One arginine stood out at this site, set on a strand and offering both a charged tip and a long hydrocarbon stem. It belonged to our target, the photolyase/cryptochrome alpha/beta domain of Cryptochrome-1 from Anopheles gambiae, and facing it was an 87-residue minibinder. Every structure and binding outcome I describe came from computation, and none from measurement.

The target sequence was: INNILWFRHGLRLHDNPSLLEALKSDCVNQSSEAVKLFPIFIFDGESAGTRIVGYNRMKFLLESLADLDRQFRDLGGQLLVFRGDSVTVLRRLFEELNIKKLCYEQDCEPIWKERDDAVAKLCRTMDVRCVENVSHTL

The binder began as: SPPMKRYYFYLKDFLEDLGIDTSNEKELKKLLRELVSILKQDDLEKGFKLMEKFLKKHIPDYDKKVQNSMEDFVMMMMYNVMRDMNQ

The two are predicted to dock like this:
């Protein structure tokens, strides 16, 4: 069973409910098949624009992604990084990897609502289970 | 080096997505060498400014769409370079 963990923020392994969800088999019996996790990040042009947040924040993002990838490599995996429209990238991944579940942590800011609604619709269309985990923050 | 061969496809694809003619091998090699020089910048702001200058030179209708595509590409490629250098 192939599951995607989609990082948008919360670039960490610890205290990550979406990671725990992505590692679950959805089989009621103790799984007839192992889960293969595909952790991803997408450079999608961000509606907020990277230049608004400044180059120091952009550099911090690159360093955080590299550190996250190293942590996955220490566990025998890797972080997969893509560029493009999020719906377009995810559609291709769902088709090529036969993805069954997409997990991500909720983005509460209104700027991301249209993107995340479009992703949820894509999941329904392609019979991919979409699980959005709520952050512990208020 | 191996990183240059690894990035060739991504660099050519980026130019084609932006409508830049890649059919002339000699001119393509010149463009790719300039792109690699830009992506090796340690200073992220300087890298973005050099890439913007490069694209404005080669794309007569440079607009916000091109700007956003360039920013995403630069971020992704600088990530890949940084990751590969840390191995």
């Amino acid at each position: 069973i192939n599951n995607i963990l989609w990082f948008r923020h919360g670039l960490r392994l610890h205290d990550n409910p979406s990671l725990l969800e992505a590692l679950k088999s959805d089989c009621v019996n103790q799984s007839s098949e192992a889960v293969k996790l595909f952790p991803i990040f997408i450079f999608d042009g961000e509606s907020a624009g990277t230049r608004i947040v400044g180059y120091n924040r952009m550099k911090f993002l690159l360093e955080s992604l590299a550190d996250l990838d190293r942590q996955f490599r220490d566990l025998g995996g890797q972080l997969l990084v893509f560029r493009g429209d999020s719906v377009t990238v995810l559609r291709r991944l769902f088709e090529e990897l036969n993805i069954k579940k997409l997990c991500y942590e909720q983005d509460c800011e209104p700027i991301w609502k249209e993107r995340d609604d479009a992703v949820a619709k894509l999941c329904r269309t392609m019979d991919v289970r979409c699980v959005e985990n709520v952050s512990h923050t208020l | 080096s191996p990183p240059m061969k690894r990035y060739y496809f991504y660099l050519k694809d980026f130019l084609e997505d932006l409508g830049i003619d890649t059919s002339n091998e000699k001119e393509l090699k010149k463009l790719l060498r300039e792109l690699v020089s830009i992506l090796k910048q340690d200073d992220l702001e300087k890298g973005f400014k050099l890439m913007e200058k490069f694209l404005k030179k080669h794309i007569p209708d440079y607009d916000k769409k091109v700007q956003n595509s360039m920013e995403d590409f630069v971020m992704m490629m600088m990530y890949n370079v940084m990751r590969d250098m840390n191995q």

That arginine was target R83. Binder D17, in helix 1, formed a salt bridge with it, while D72, F73 and M76, in helix 4, lay against it. Helix 4 also covered a hydrophobic patch that included target F43, M58, L62, L65 and V81, and helix 3 rested on target Y55. Each round was compared with the best design so far, which I call the parent sequence.

Round 1 made the mutation F48W in binder helix 3, where the phenylalanine lay against target Y55 and M58. Versus the parent sequence, F48W was predicted to bind far better, and it was carried forward. The tryptophan had no steady contact of its own to explain this. Elsewhere, binder F14 met target R83, binder D42 paired with target K59, and binder M78 reached target L62, so the larger ring may have acted indirectly, by changing how the helices sat.

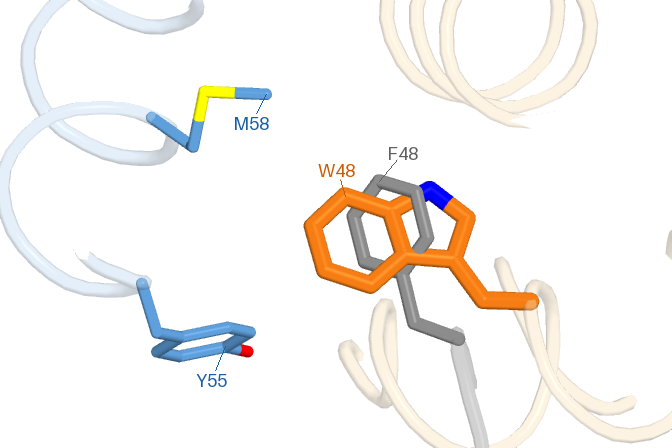
F48W beside target Y55 and M58, with the old side chain in gray, the new one in orange and target residues in blue. In every panel, a dashed line is a polar contact in that particular model; the text follows the consensus of the predictions, so the two can differ.

Round 2 tried Y79D+M82H in binder helix 4. The tyrosine had touched target L65 and V81, and the methionine target L62 and E63. The pair greatly weakened predicted binding, and no reliable placement of the binder emerged. Burying a carboxylate among hydrophobic side chains was probably costly, though either mutation could have contributed.

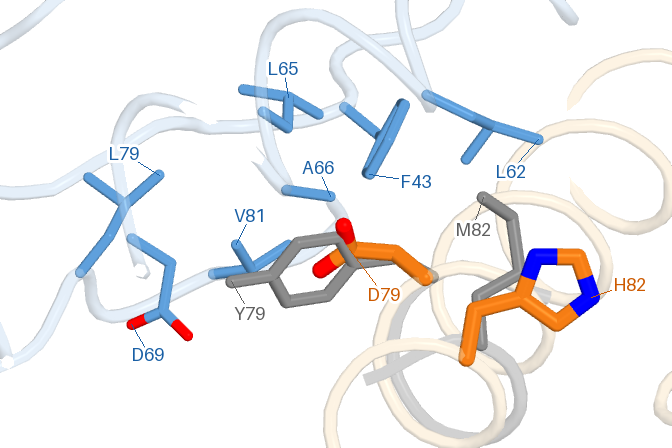
Y79D+M82H, with target residues including L62, L65 and V81.

Round 3 made Y79F alone, removing the hydroxyl from the binder ring that rested on target L65 and V81. In modelled binding, the variant was severely impaired. The complex had no dependable arrangement, so I could not trace the loss to a contact. In this sequence, at least, the hydroxyl seemed to help settle the binder.

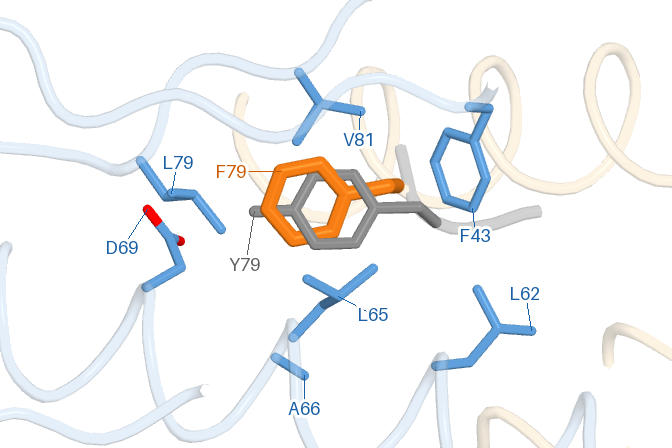
Y79F, with target L65, D69, L79 and V81 among its surroundings.

Round 4 moved to a binder loop with D42K. The aspartate had made a salt bridge to target K59 and a backbone hydrogen bond to target Y55. For the binder carrying D42K, predicted association was disfavored relative to the parent sequence. The lysine made backbone hydrogen bonds to both residues, but the salt bridge was gone. Trading an attraction for a like charge was the likely cost.

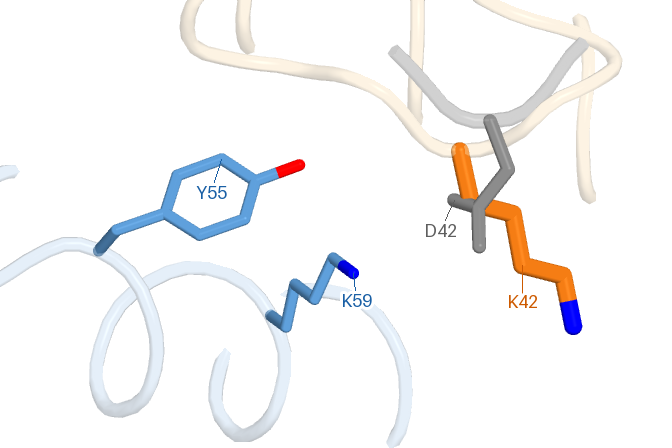
D42K near target Y55 and K59.

Round 5 introduced Q67R in binder helix 4, where the glutamine leaned on target R51. Compared with the parent sequence, Q67R was expected to bind about equally well, and it was not kept. The new arginine sat near the positive charge of target R51. Water may have softened that repulsion, or small changes in packing elsewhere may have offset it.

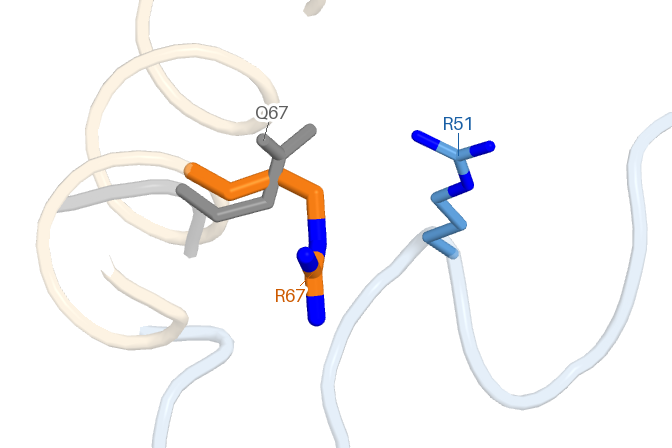
Q67R beside target R51.

Round 6 tested F73D, replacing a helix 4 ring that lay against target R83. The mutation sharply weakened computed binding and left the binder's position uncertain. An acid might seem a natural partner for arginine, but arginine also packs well against aromatic rings, and this position apparently needed that broad surface.

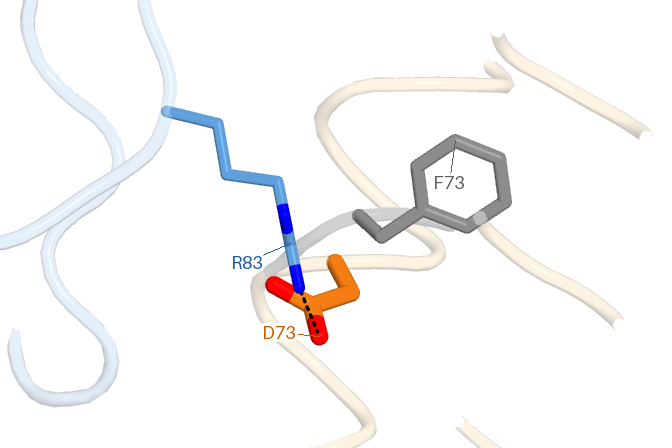
F73D beside target R83.

Round 7 combined F14D+M82H. Binder F14, in helix 1, had touched target R83, and binder M82 had touched target L62 and E63. As for predicted binding, this variant was heavily impaired. The new aspartate formed a salt bridge with target R83, but binder D13 and D17 lost theirs, and the histidine only grazed target K59. The added acid may simply have displaced its neighbors while hydrophobic packing was lost, although the two mutations could not be separated.

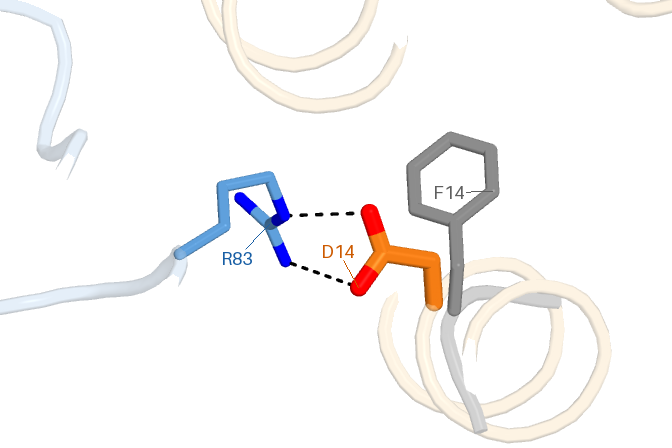
F14D beside target R83.

Round 8 brought Y79L+R83W to helix 4. The tyrosine had rested on target L65 and V81, while the binder's own R83 sat near a like charge, target R73. With this pair, modelled association was strongly disfavored relative to the parent sequence. Yet the leucine touched target F43, L62, L65, A66 and V81, and the tryptophan lay on target R73. The trouble perhaps arose further away, where binder D13, F14 and F73 all let go of target R83.

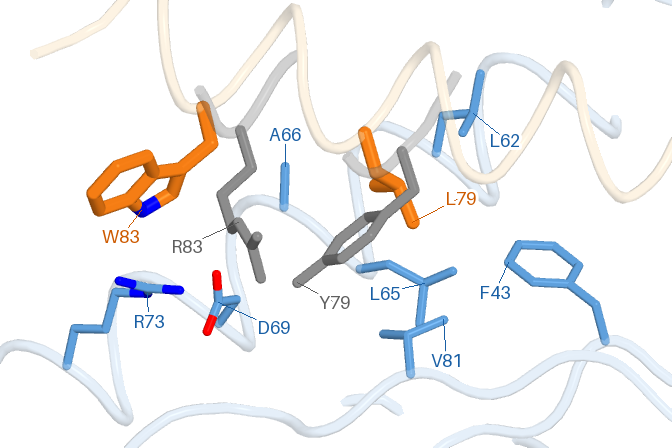
Y79L+R83W, with target residues including L62, L65, R73 and V81.

Round 9 returned to the binder loop with D42W, again replacing the aspartate that paired with target K59. Against the parent sequence, D42W was predicted to bind worse. The tryptophan kept the backbone hydrogen bond to target Y55 and settled against target K59 and L62. Two very different replacements had now fallen short, which suggested that the negative charge itself mattered.

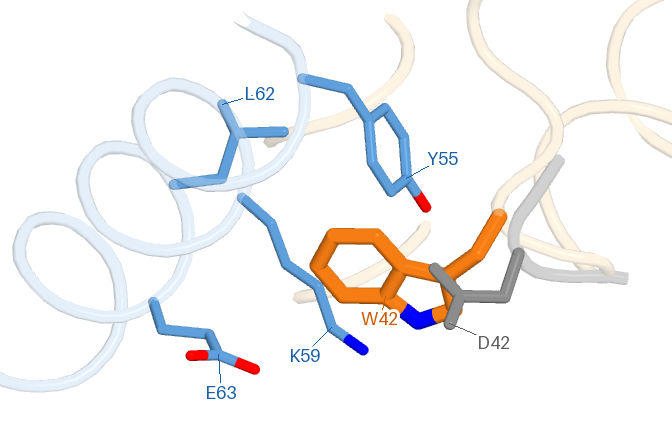
D42W with target Y55, K59, L62 and E63.

Round 10 examined M76Q in binder helix 4, where the methionine spanned target F43, F82 and R83. The mutation weakened modelled binding. Glutamine still touched target F43 and R83, even hydrogen bonding to the arginine, but it lost target F82, and binder F73 came away from target R83. The polar bond probably did not repay the lost hydrophobic packing.

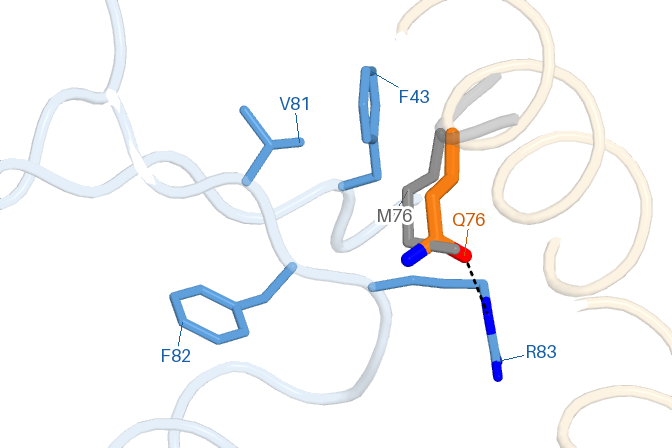
M76Q with target F43, V81, F82 and R83.

Round 11 made N80Y, at a helix 4 asparagine with no lasting contact with the target. In terms of computed binding, the variant was improved, and the parent sequence now carried F48W+N80Y. The tyrosine lay against target V81 and hydrogen bonded to its backbone. Binder M76 also reached that valine, and binder Y79 gained a hydrogen bond to target D69. The longer side chain seemed to supply a new anchor on the strand.

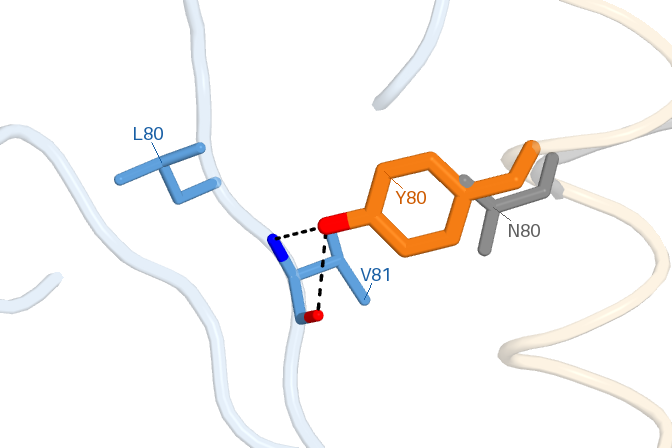
N80Y beside target L80 and V81.

Round 12 tried L44I in binder helix 3, where the leucine touched target Y55. For the binder carrying L44I, expected association was on par with the parent sequence, so the leucine stayed. Isoleucine kept target Y55 and added K59, while binder F73 lost target R83. Either aliphatic shape apparently served here.

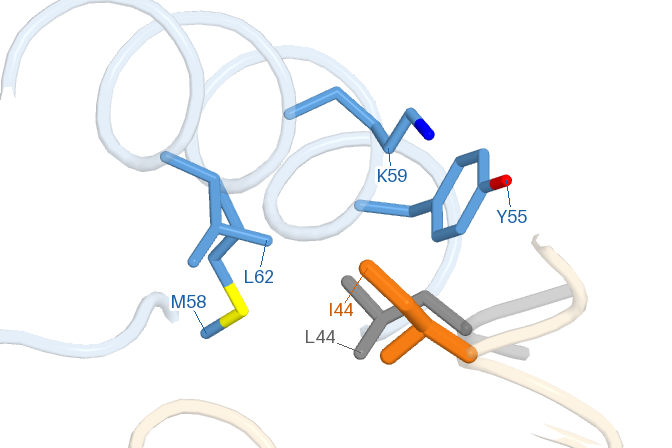
L44I with target Y55, M58, K59 and L62.

Round 13 paired F14S+D72V. Binder F14 had rested on target R83, and binder D72, in helix 4, had touched target F43 and hydrogen bonded to the backbone of target G45. Versus the parent sequence, the pair was computed to bind far worse, with no trustworthy bound arrangement. Serine lacks the ring, and valine's side chain cannot hydrogen bond, so either loss, or both, could have been responsible.

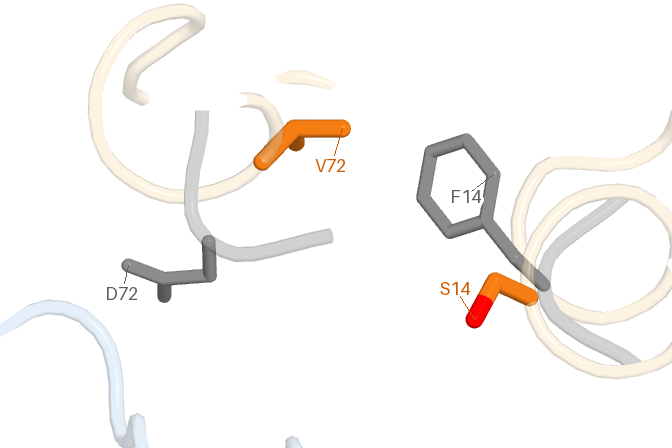
F14S+D72V, with the old binder overlaid on the new pose and no target residue near enough to draw.

Round 14 placed M75W in binder helix 4, where the methionine sat among target F43, M58 and L62. The mutation had essentially no effect on predicted binding and was not adopted. Tryptophan kept those partners and added target T50, V53 and L61, but the binder shifted, and its D42 lost the salt bridge to target K59. The patch seemed to accept extra bulk at a price that cancelled the gain.

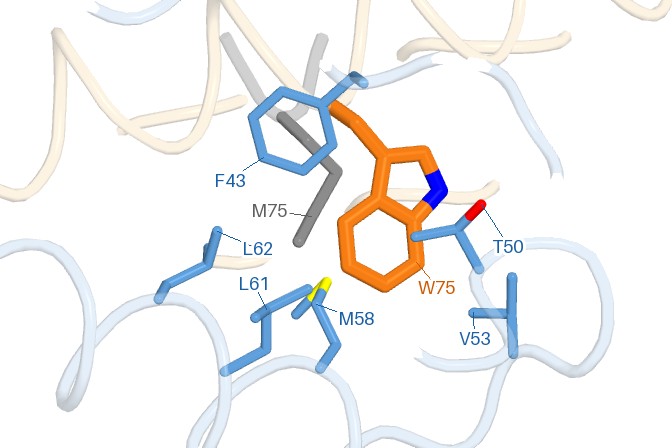
M75W with target F43, T50, V53, M58, L61 and L62.

Round 15 tested D13Y+M76E. Binder D13, in helix 1, had formed a salt bridge with target R83, and binder M76 had covered target F43, V81, F82 and R83. In modelled binding, this variant was greatly impaired. The binder moved, and the tyrosine found no steady partner. The glutamate touched target F43 and paired with target R83, but binder F14 and D17 lost that arginine. Once more, a new salt bridge seemed poor compensation for the established contacts, though neither mutation was tested alone.

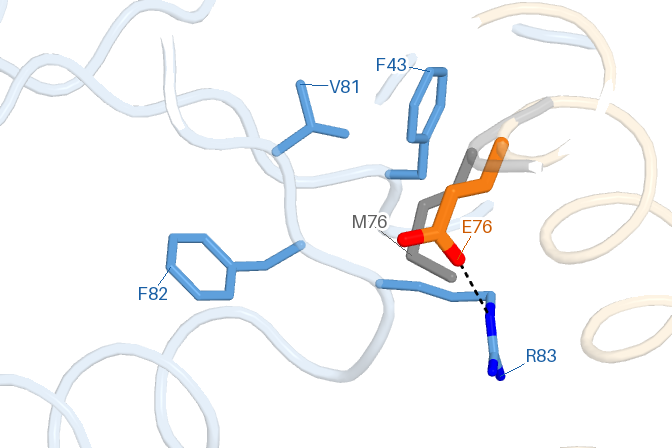
M76E with target F43, V81, F82 and R83.

Round 16 combined F14E+M75F, changing the binder ring on target R83 and the methionine on target F43, M58 and L62. For this binder, computed association was strongly disfavored relative to the parent sequence. The glutamate lay along target R83 and formed a salt bridge, while the phenylalanine touched target F43, S47 and M58 but missed L62. Every variant lacking binder F14 had fared badly, which hinted that its ring mattered, but each had also carried a second mutation.

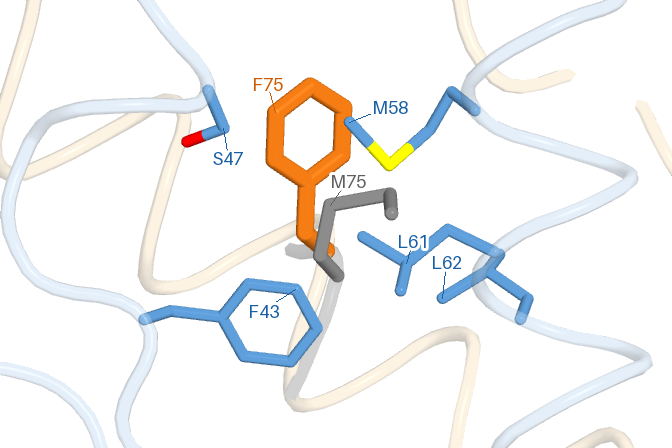
M75F with target F43, S47, M58, L61 and L62.

Round 17 made M76Y+Y79F in helix 4. The methionine had covered target F43, V81, F82 and R83. Binder Y79 had touched target L65, D69 and V81, hydrogen bonding to D69 and to the backbone of target L79. Compared with the parent sequence, the pair was predicted to bind about equally well, and it was not kept. Binder Y76 retained the methionine's partners, and binder F79 lay against target L65, D69, L79 and V81 without the hydrogen bonds. Why was this so unlike round 3? Perhaps binder Y80 now anchored the region, although M76Y could also have compensated.

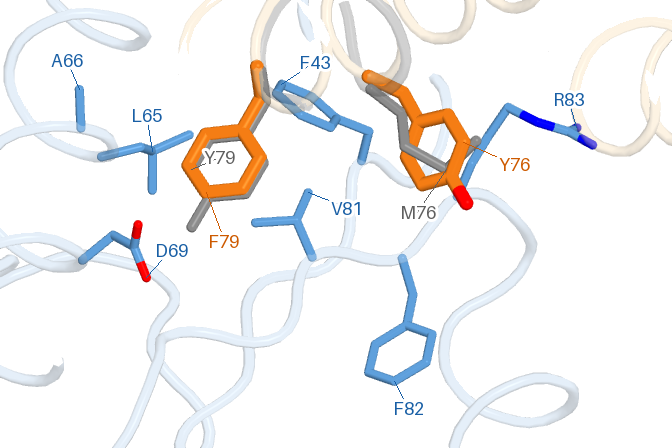
M76Y+Y79F, with target residues including F43, L65, D69, V81 and R83.

Round 18 joined Q67R+Y79F. Binder Q67 by then had no steady partner, while binder Y79 still had its packing and its hydrogen bonds to target D69 and L79. The pair slightly improved predicted binding, and both mutations were kept. The phenylalanine rested on target L65, D69, L79 and V81, and the arginine made no lasting contact, so the contacts did not explain the small gain. Neither mutation had helped alone before N80Y, which suggested that their effects depended on the surrounding sequence.

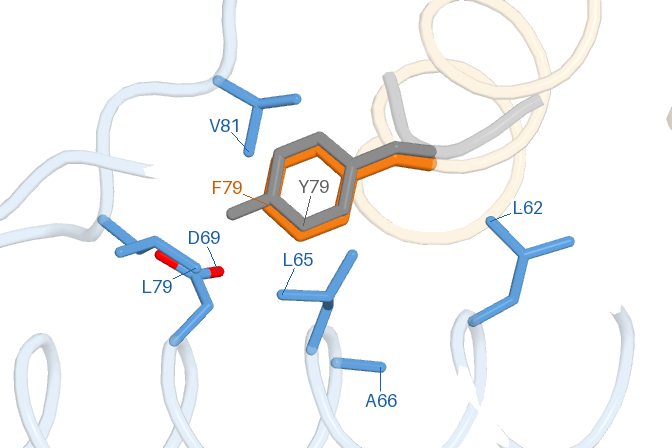
Y79F with target L62, L65, A66, D69, L79 and V81.

That made F48W+Q67R+Y79F+N80Y the best design overall. It had a confidently modelled interface and was predicted to bind far better than the starting binder.

Its sequence was: SPPMKRYYFYLKDFLEDLGIDTSNEKELKKLLRELVSILKQDDLEKGWKLMEKFLKKHIPDYDKKVRNSMEDFVMMMMFYVMRDMNQ

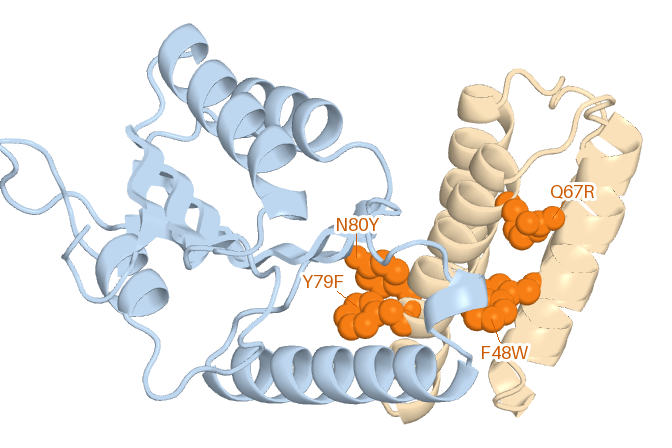
The whole final complex, with the target in pale blue, the binder in pale orange and the side chains changed from the start as orange spheres.

So what did this target want from a binder? Around target R83, the predictions favored acids at binder positions 13 and 17, together with nonpolar surface from F14, F73 and M76. Across the hydrophobic patch they favored large, mostly nonpolar side chains at binder positions 75, 76 and 79, and a tyrosine at 80 that could reach the backbone of target V81. Position 79 did best with an aromatic ring, and phenylalanine served only in designs that also had Y80 and another mutation. They also favored an acid at binder position 42, facing target K59, and tryptophan at 48, while accepting leucine or isoleucine at 44. The best design retained binder D72 against the backbone of target G45.

The predictions went against giving up the loop's salt bridge, and against variants that put acidic or small polar residues at the binder's packing positions 14, 73, 76 and 79, even when these gained a bond to the target's arginine. Extra contacts alone were no guarantee of better predicted binding, since they often came as established ones were lost.